User: The target is the WYL domain-containing protein from Acinetobacter, and the binder is a nanobody, each numbered sequentially along the chain shown.
Target sequence: MNLRIGLVRKKKEIVLSVQHQAAEHFEQRQLFSEQKIMKKNDDGSLIISSRIAHQDQIKSLIRFWIPHVKVISPIELQQSVESDLKSYLEI
Starting nanobody, the first reference: QVQLVESGGGLVQAGGSLRLSCAASGITFSIDEMAWYRQDPGKQRALVARIFDTGITEYDDSVKGRFTISRDNAKNTVHLQMNSLKPEDTAVYYCNADYWRDDDDYWGQGTQVTVSS

Backbone model:
């Protein structure tokens, strides 16, 4: 079956950490698709989840928030972001 | 070929415990998320618990404090320890696995849990 006929992509769950410097923004707005705050840590940082349909768009949004947002899961997504940063820094 | 095989379901009296297990085979990728869903007759499957590849967990409110999800990434297995069982926990439980780069859903065959009064 040609999956392009369906067009609707299965949403994938990601988990992000948000440092305290950016936390208020995430508490006040839905910045990631279907964002939920899973935990607020004592240091003011957040653990959040998001359900995303478009993998190619998620890295752009994550990059906007660097260095205050990191991917906790999937591990491969965080590795991909780190790889892009290393390439940019020529290391 | 990816296969998920559940085990550990059965009949138990209220207040009892069961441990569900699910083993994934035929995997050539790192599973990002493993989960347990339940299905009541005529209803859609509902999330009971999930565990991410970093060990972070999420539970439905009705099972918090009674159920514990765990995984062994080396063996591609997930477990659901079900304590203090209630008749309303009666359902078919399904194992689910997800991979970030894959559009496919991976599901087990389901295992019946029946909790008698």
């Amino acid at each position: 079956m040609n999956l392009r006929i369906g067009l609707v992509r299965k949403k994938k769950e990601i988990v992000l950490s948000v440092q305290h410097q950016a936390a208020e923004h995430f508490e006040q707005r839905q910045l990631f698709s279907e964002q939920k705050i899973m935990k607020k840590n004592d240091d003011g940082s957040l653990i959040i989840s998001s359900r995303i349909a478009h993998q190619d768009q998620i890295k752009s949004l994550i990059r906007f928030w660097i260095p205050h947002v990191k991917v906790i899961s999937p591990i491969e997504l965080q590795q991909s972001v780190e790889s892009d940063l290393k390439s940019y820094l020529e290391i | 070929q990816v296969q998920l095989v559940e085990s550990g379901g059965g009949l138990v009296q209220a207040g009892g415990s069961l441990r569900l297990s699910c083993a994934a085979s035929g995997i050539t990728f790192s599973i990002d998320e493993m989960a347990w869903y339940r299905q009541d007759p005529g209803k859609q499957r509902a999330l009971v618990a999930r565990i991410f590849d970093t060990g972070i967990t999420e539970y439905d409110d009705s099972v918090k404090g009674r159920f514990t999800i765990s995984r062994d990434n080396a063996k591609n297995t997930v477990h659901l320890q079900m304590n203090s069982l209630k008749p309303e926990d009666t359902a078919v439980y399904y194992c689910n696995a997800d991979y970030w780069r894959d559009d496919d859903d991976y599901w087990g065959q389901g295992t019946q849990v029946t909790v008698s009064s």
Nothing here has been tested at the bench: the structures, and every effect on binding, come from a model's predictions.

The first variant carries E58Q in CDR2 and Y99G in CDR3. In the reference, the binder's Glu58 forms a salt bridge with target Lys36 but sits near target Glu13, a like charge. Binder Tyr99 hydrogen-bonds to target Lys12 through its backbone, while its side chain hydrogen-bonds to and packs against target Glu76. Would one anticipate this variant to bind the target less well than the reference?

Reply: No, comparable binding is predicted, so the reference stays as it is. Gln58 now packs against target Met38, and Gly99 keeps the backbone hydrogen bond to Lys12. Perhaps easing the charge clash with Glu13 offsets what is lost elsewhere, but the two substitutions were made together and can't be separated.

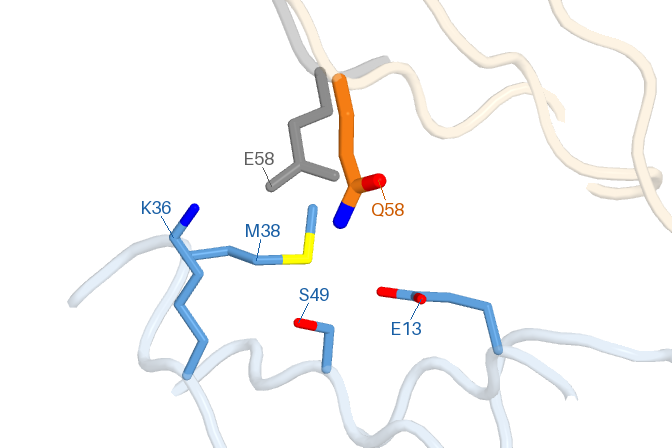
Close-up of E58Q, with the old side chain in gray, the new one in orange and target residues Glu13, Lys36, Met38 and Ser49 in blue. In every panel, a dashed line is a polar contact in that particular model; the description keeps to bonds found in a majority of the models.

User: Next, D53Y in CDR2 with D102G in CDR3. Binder Asp53 hydrogen-bonds to target Ser73 and to the backbone of target Ile75, which it also packs against. Binder Asp102 offers a backbone hydrogen bond to target Lys12. What does the pair do to predicted affinity for the target?

Reply: It lowers it, by a large predicted margin, and the reference stands. The model finds no placement for the variant that it trusts, so there are no new contacts to read. A bulky tyrosine probably can't replace the small, charged Asp53 in its hydrogen bonds, though D102G may share the blame.

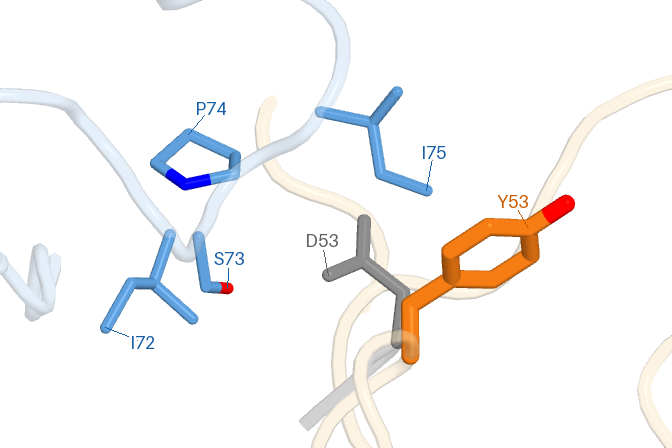
Close-up of D53Y beside target residues Ile72, Ser73, Pro74 and Ile75.

User: Now two CDR3 substitutions, Y99R and D105Q. Tyr99 has the Lys12 and Glu76 contacts already described, and binder Asp105 packs against target Lys10 and forms a salt bridge with it. Does this undermine what the reference already does well against the target?

Reply: Yes, it is predicted to undermine it, and the variant is dropped. Its modelled placement is too uncertain to give contacts. One plausible cost is the negative charge opposite Lys10, since glutamine is neutral. An arginine near Glu76 looks favorable on charge alone, so the contacts don't show what Y99R contributes.

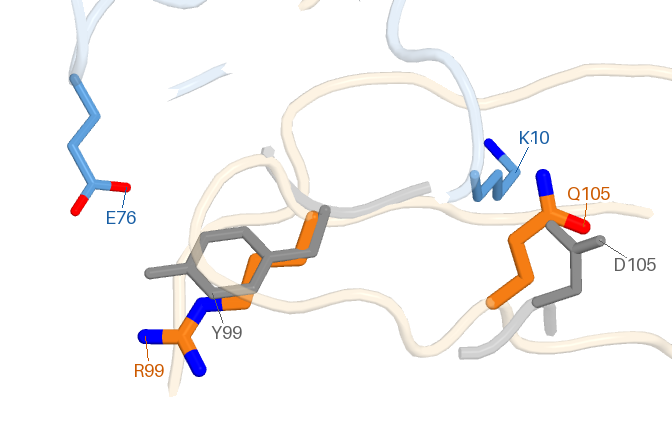
Close-up of Y99R and D105Q with target residues Lys10 and Glu76.

User: Four neighbors in CDR2 change next: F52D, D53S, T54N and I56N. In the reference, Phe52 packs against target Glu13, Val15 and Ser73; Asp53 bonds to Ser73 and Ile75; Thr54 packs against target Ile72 and Ile75; and Ile56 packs against Ile72. Is tighter or looser binding predicted?

Reply: Looser, and the predicted drop is large, so the reference is kept. No dependable arrangement emerges for the new side chains. The set swaps greasy surface for polar or charged groups against a partly hydrophobic patch, which likely hurts, but four simultaneous changes leave no way to apportion the loss.

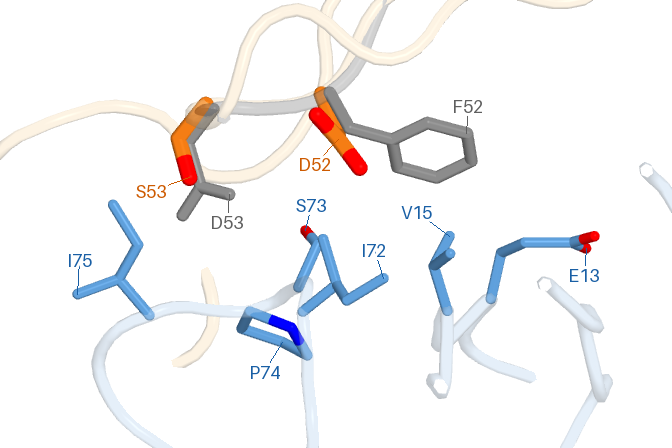
Close-up of F52D and D53S, laid onto the reference's pose, near target residues Glu13, Val15, Ile72, Ser73, Pro74 and Ile75.

User: A single substitution in CDR1: S30R. Binder Ser30 only grazes target Glu76. Does predicted binding survive this intact?

Reply: No, it is predicted to weaken, and Ser30 stays. The model offers no reliable pose for Arg30. Opposite charges should attract here, so the contacts don't explain the result.

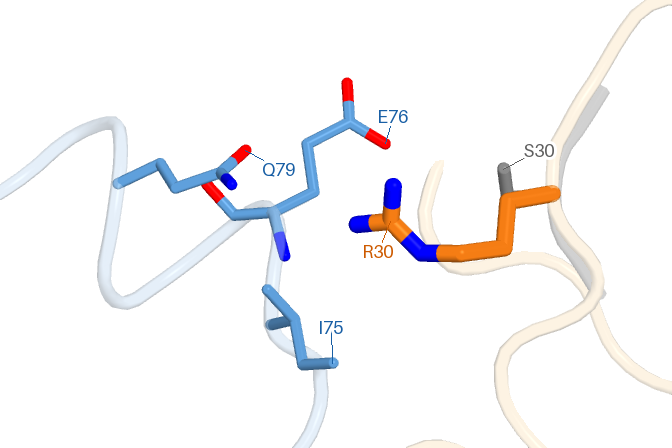
Close-up of S30R with target residues Ile75, Glu76 and Gln79.

User: In CDR3, W100K. Binder Trp100 packs against target Gln55, Pro74 and Leu77, and its backbone hydrogen-bonds to Gln55. Would one expect this variant to bind less well than the reference?

Reply: Yes, the predicted binding is much weaker, and the tryptophan is retained. The variant has no trustworthy modelled position. The likely reason is the loss of a broad aromatic surface: lysine is slimmer and charged, a poor substitute beside Pro74 and Leu77.

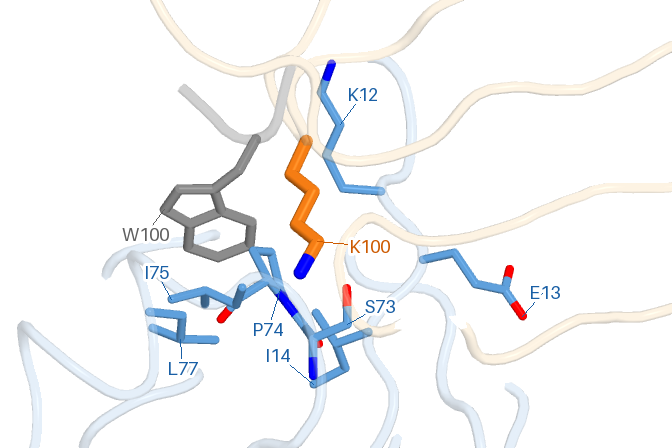
Close-up of W100K, laid onto the reference's pose, with target residues Lys12, Glu13, Ile14, Ser73, Pro74, Ile75 and Leu77.

User: Tell me what R101D, its CDR3 neighbor, does to predicted affinity. Binder Arg101 forms a salt bridge with target Glu76.

Reply: It lowers it greatly, according to the model, so Arg101 remains. No firm contacts can be assigned to Asp101. The substitution reverses the charge, and an acid facing Glu76 would be expected to repel where arginine attracts.

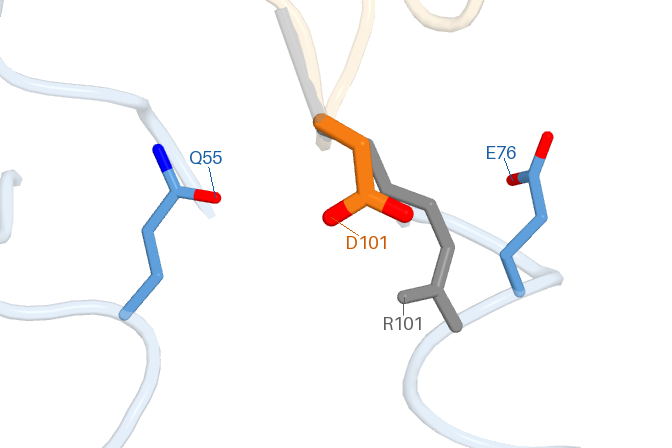
Close-up of R101D with target residues Gln55 and Glu76.

User: Back to CDR1, this time with S30Y. Ser30 makes only that glancing contact with Glu76. Does the substitution undermine what the reference does well?

Reply: Yes, it is predicted to undermine it, and serine stays once more. The pose of Tyr30 is unresolved. Arginine and tyrosine share little except being much larger than serine, so limited room at this position is a tentative explanation.

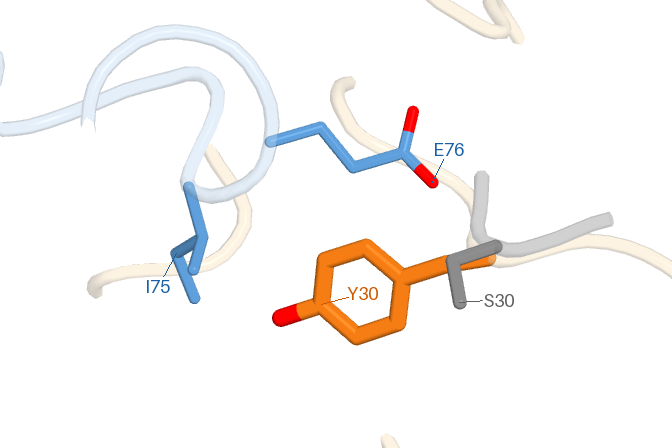
Close-up of S30Y with target residues Ile75 and Glu76.

User: Position 58 again, now alone, with E58D. Glu58 pairs with target Lys36 and lies near the like-charged Glu13. Tighter or looser, by prediction?

Reply: Neither, really: the prediction is about level, and Glu58 is kept. Asp58 preserves the salt bridge with Lys36 and packs against target Met38, while binder Glu33 now comes close to target Glu13. The acid is shorter but its charge is the same, which fits the small effect.

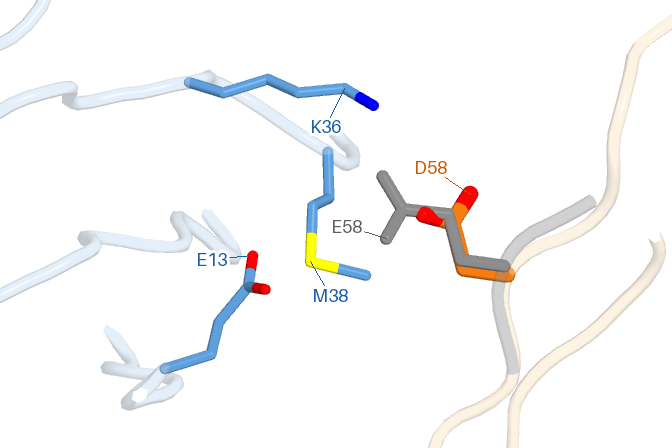
Close-up of E58D with target residues Glu13, Lys36 and Met38.

User: Then E33N, in CDR1. Binder Glu33 just touches target Glu13. Does predicted binding survive it intact?

Reply: Yes, and it is predicted to improve by a large margin. The E33N variant becomes the new reference. Asn33 still only touches Glu13, and binder Asp53 now also packs against target Pro74. The probable gain is the removal of a negative charge beside an acidic target residue.

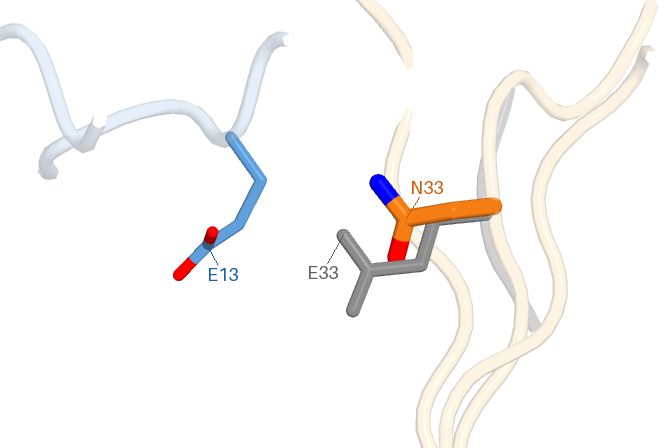
Close-up of E33N with target residue Glu13.

User: On the reference with Asn33, the next variant combines R50Y in CDR2 with W100L, D102V and D105Y in CDR3. Arg50 forms a salt bridge with target Glu13. Trp100 packs against target Lys12, Ile14, Gln55, Ile58, Pro74 and Leu77. Asp102 gives its backbone hydrogen bond to Lys12, and Asp105 pairs with Lys10. Would one anticipate this to bind less well than the reference?

Reply: Yes, the model predicts a far weaker binder, and none of the four is carried forward. The variant can't be placed convincingly. Two charged partners and the large tryptophan ring system disappear together, a reasonable source of the loss, but the individual shares are unknown.

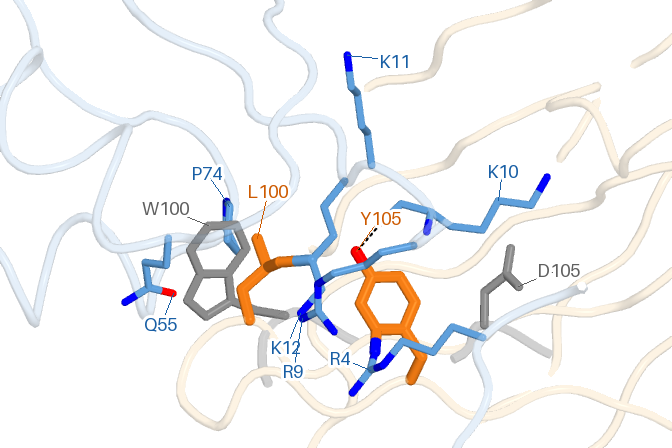
Close-up of W100L and D105Y with target residues Arg4, Arg9, Lys10, Lys11, Lys12, Gln55 and Pro74.

User: What does Y99S alone do to predicted affinity? In the current reference, Tyr99 contacts the target only by its backbone hydrogen bond to Lys12.

Reply: It leaves it about unchanged, by prediction, so the reference keeps Tyr99. Ser99 makes the same backbone bond. Elsewhere, Asp53 loses its packing on Pro74, and binder Asp32 ends up near the like-charged target Glu76. The useful contact comes from the backbone, which probably explains why the side chain matters little.

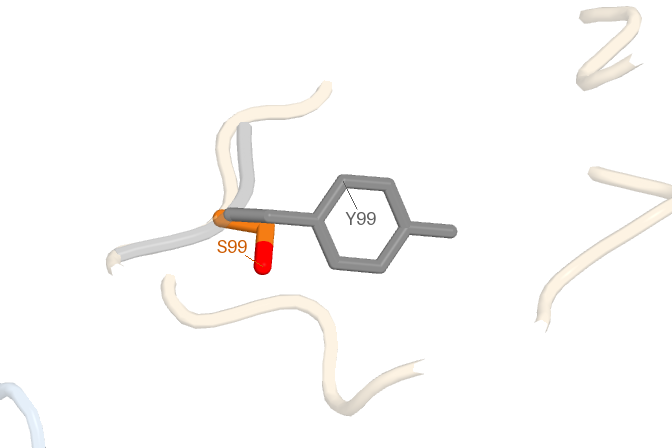
Close-up of Y99S, where no target residue lies close enough to be drawn.

User: Another group: F52T and D53S in CDR2, R101H and D103G in CDR3. Phe52 packs against Glu13, Val15 and Ser73. Asp53 bonds to Ser73 and Ile75 and packs against Pro74 and Ile75. Arg101 pairs with Glu76, and Asp103 brushes target Lys10, Lys12 and Gln55. Does this undermine the reference?

Reply: Yes, severely, in the model's estimate, and the reference is unchanged. The new residues have no dependable modelled contacts. Losing the aromatic bulk of Phe52 is one likely factor, but this group can't show how much each substitution costs.

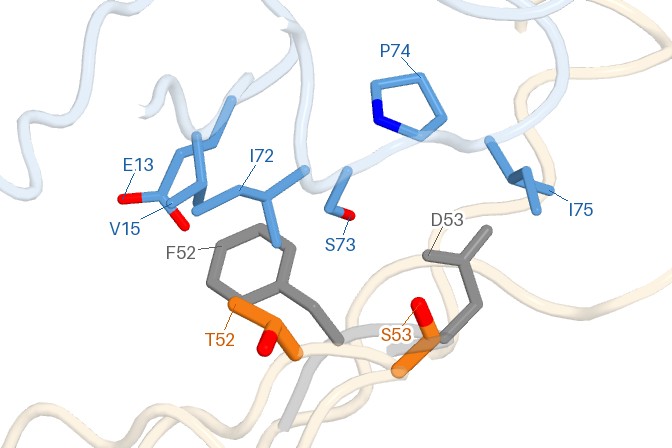
Close-up of F52T and D53S with target residues Glu13, Val15, Ile72, Ser73, Pro74 and Ile75.

User: Two in CDR1: T28I and D32S. Thr28 has no steady contact with the target, while Asp32 packs against target Pro74. Is the prediction tighter or looser?

Reply: Looser, with a large predicted loss, so both original residues stay. Neither Ile28 nor Ser32 holds a steady target contact. In CDR2, Asp53 no longer packs against Ile75, nor Thr54 against Ile72. Those changes seem too modest to account for so large a drop, and the contacts don't settle which substitution is responsible.

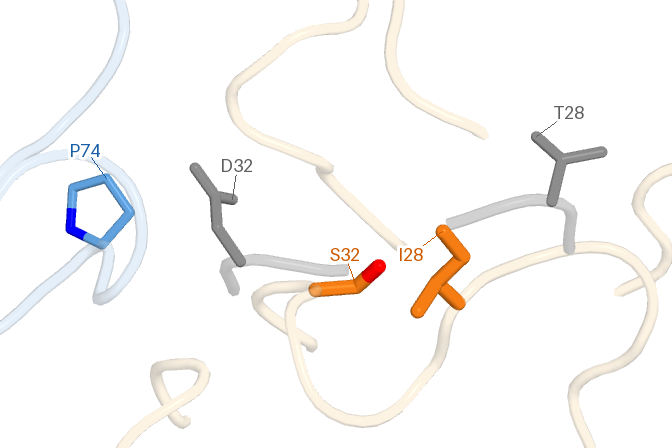
Close-up of T28I and D32S with target residue Pro74.

User: F52I, by itself. Phe52 lies against target Glu13, Val15 and Ser73. Does predicted binding survive intact?

Reply: No, it is predicted to weaken greatly, and Phe52 is kept. The model gives no reliable pose for Ile52. This variant isolates the position: isoleucine is also hydrophobic, so the larger, flat aromatic ring is probably what counts.

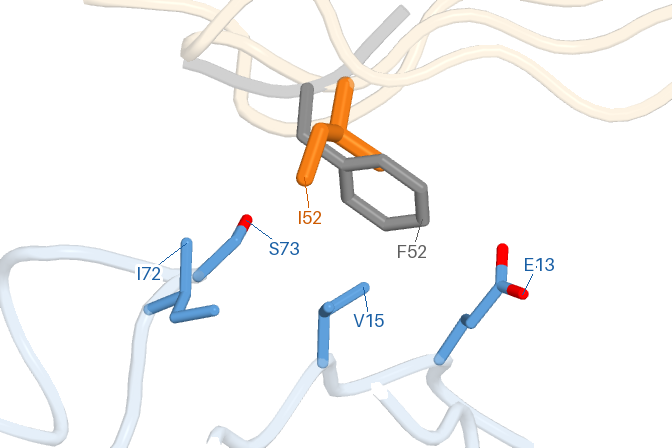
Close-up of F52I with target residues Glu13, Val15, Ile72 and Ser73.

User: Next comes E58K in CDR2 together with D102S in CDR3. In the reference, Glu58 packs against target Met38 and sits near the like-charged Glu13, and Asp102 hydrogen-bonds to Lys12 through its backbone. Would one expect this variant to bind less well than the reference?

Reply: No, better binding is predicted, and both substitutions join E33N in the new reference. Lys58 forms a salt bridge with target Glu13, and Ser102 keeps the backbone bond to Lys12. Asp32 now lies near Glu76, a like charge. Turning repulsion into attraction at Glu13 is the likeliest benefit, although D102S came along with it.

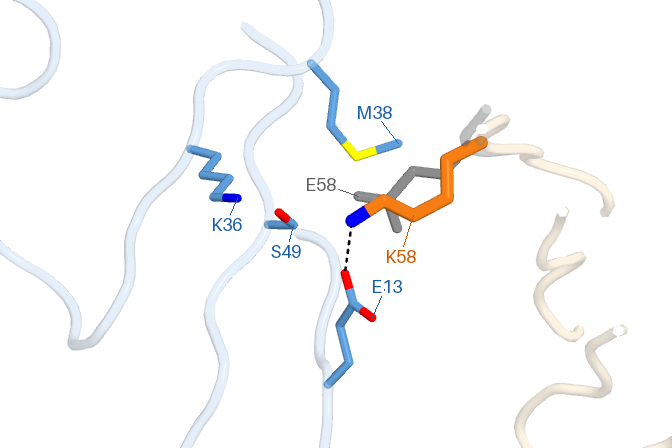
Close-up of E58K with target residues Glu13, Lys36, Met38 and Ser49.

User: From there, what do R50N, F52Y and T54V in CDR2, plus D98Y in CDR3, do to predicted affinity? Arg50 pairs with Glu13, Phe52 packs against Glu13, Val15 and Ser73, and Thr54 packs against Ile72 and Ile75. Binder Asp98 forms salt bridges with target Lys10 and Lys12.

Reply: They lower it, with a large predicted drop, and the reference is untouched. No credible placement is found. Two charged residues facing opposite charges are gone, which probably hurts, but the variant can't say whether F52Y or T54V would be tolerated alone.

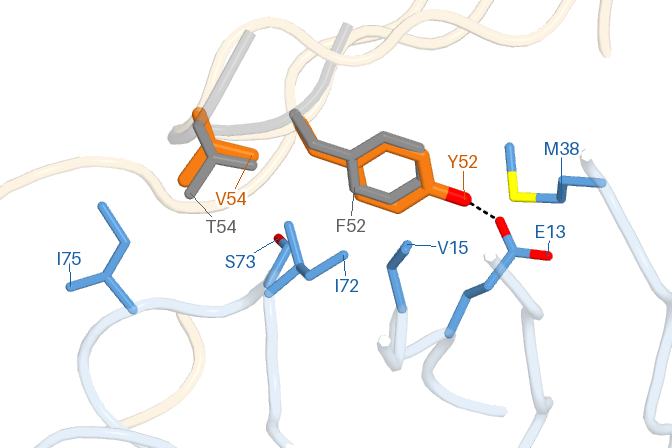
Close-up of F52Y and T54V with target residues Glu13, Val15, Met38, Ile72, Ser73 and Ile75.

User: Now D32Y in CDR1, T54A in CDR2, and Y99S and R101T in CDR3. Asp32 packs against Pro74 but is near the like-charged Glu76. Thr54 packs against Ile72 and Ile75, Tyr99 uses its backbone to reach Lys12, and Arg101 pairs with and packs against Glu76. Does this undermine the reference?

Reply: No, it is predicted to build on it, and all four are carried forward. Tyr32 has no steady target contact, and Thr101 only skims Glu76. Ala54 keeps both isoleucine contacts, and Ser99 keeps its backbone bond. Binder Ile56 gains packing on target Val15 and Met38, while Trp100 regains a backbone hydrogen bond to Gln55 but loses packing on target Ile52. Removing Asp32's charge near Glu76 may help, though no single substitution can be credited.

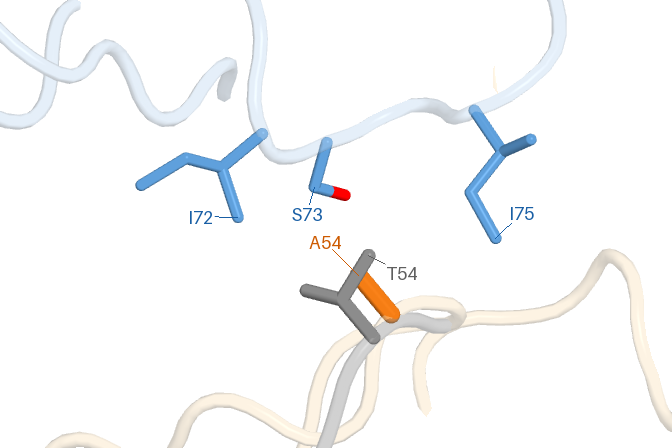
Close-up of T54A with target residues Ile72, Ser73 and Ile75.

User: Which design finishes best, and what does this target want from a binder?

Reply: The best is this last variant, predicted to bind far better than the starting nanobody. It carries D32Y, E33N, T54A, E58K, Y99S, R101T and D102S.
Final sequence: QVQLVESGGGLVQAGGSLRLSCAASGITFSIYNMAWYRQDPGKQRALVARIFDAGITKYDDSVKGRFTISRDNAKNTVHLQMNSLKPEDTAVYYCNADSWTSDDDYWGQGTQVTVSS

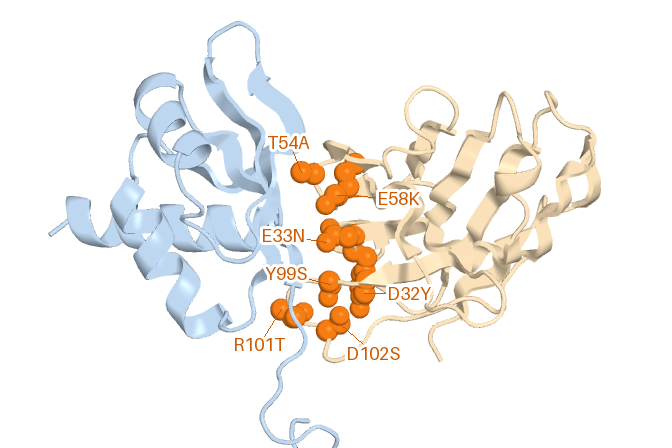
The whole final complex, with the target in pale blue, the binder in pale orange and the side chains that differ from the start as orange spheres.

The predictions favor matching the target's charges. Near target Glu13, they favor basic Arg50 and Lys58 and no acid at position 33. Glutamine (alongside Y99G) and aspartate at 58 merely hold level, and lysine's gain arrived with D102S. Near target Lys10 and Lys12, acidic Asp98 and Asp105 look worth keeping, though each was replaced only in losing groups.

Two aromatic anchors stand out. Phe52 covers Glu13, Val15 and Ser73, and even isoleucine is predicted to be a poor stand-in. Trp100 spans the surface around Ile14, Ile58, Pro74 and Leu77, and lysine there is strongly disfavored. Between them, Asp53 supplies hydrogen bonds to Ser73 and Ile75, and every group that replaced it fell sharply in the predictions. Small Ala54 and hydrophobic Ile56 suit the isoleucine patch.

Other positions ask less of their side chains. At 99 and 102 the backbone reaches Lys12, so serine suffices, but arginine at 99 and glycine or valine at 102 appeared only in losing pairs or groups. Position 101 doesn't require arginine, since threonine was accepted in a winning group, but an acid facing Glu76 should be avoided. Position 30 favors serine over arginine or tyrosine. Position 32 remains unsettled: tyrosine came in with a winning group and serine with a losing pair, and neither holds a steady contact.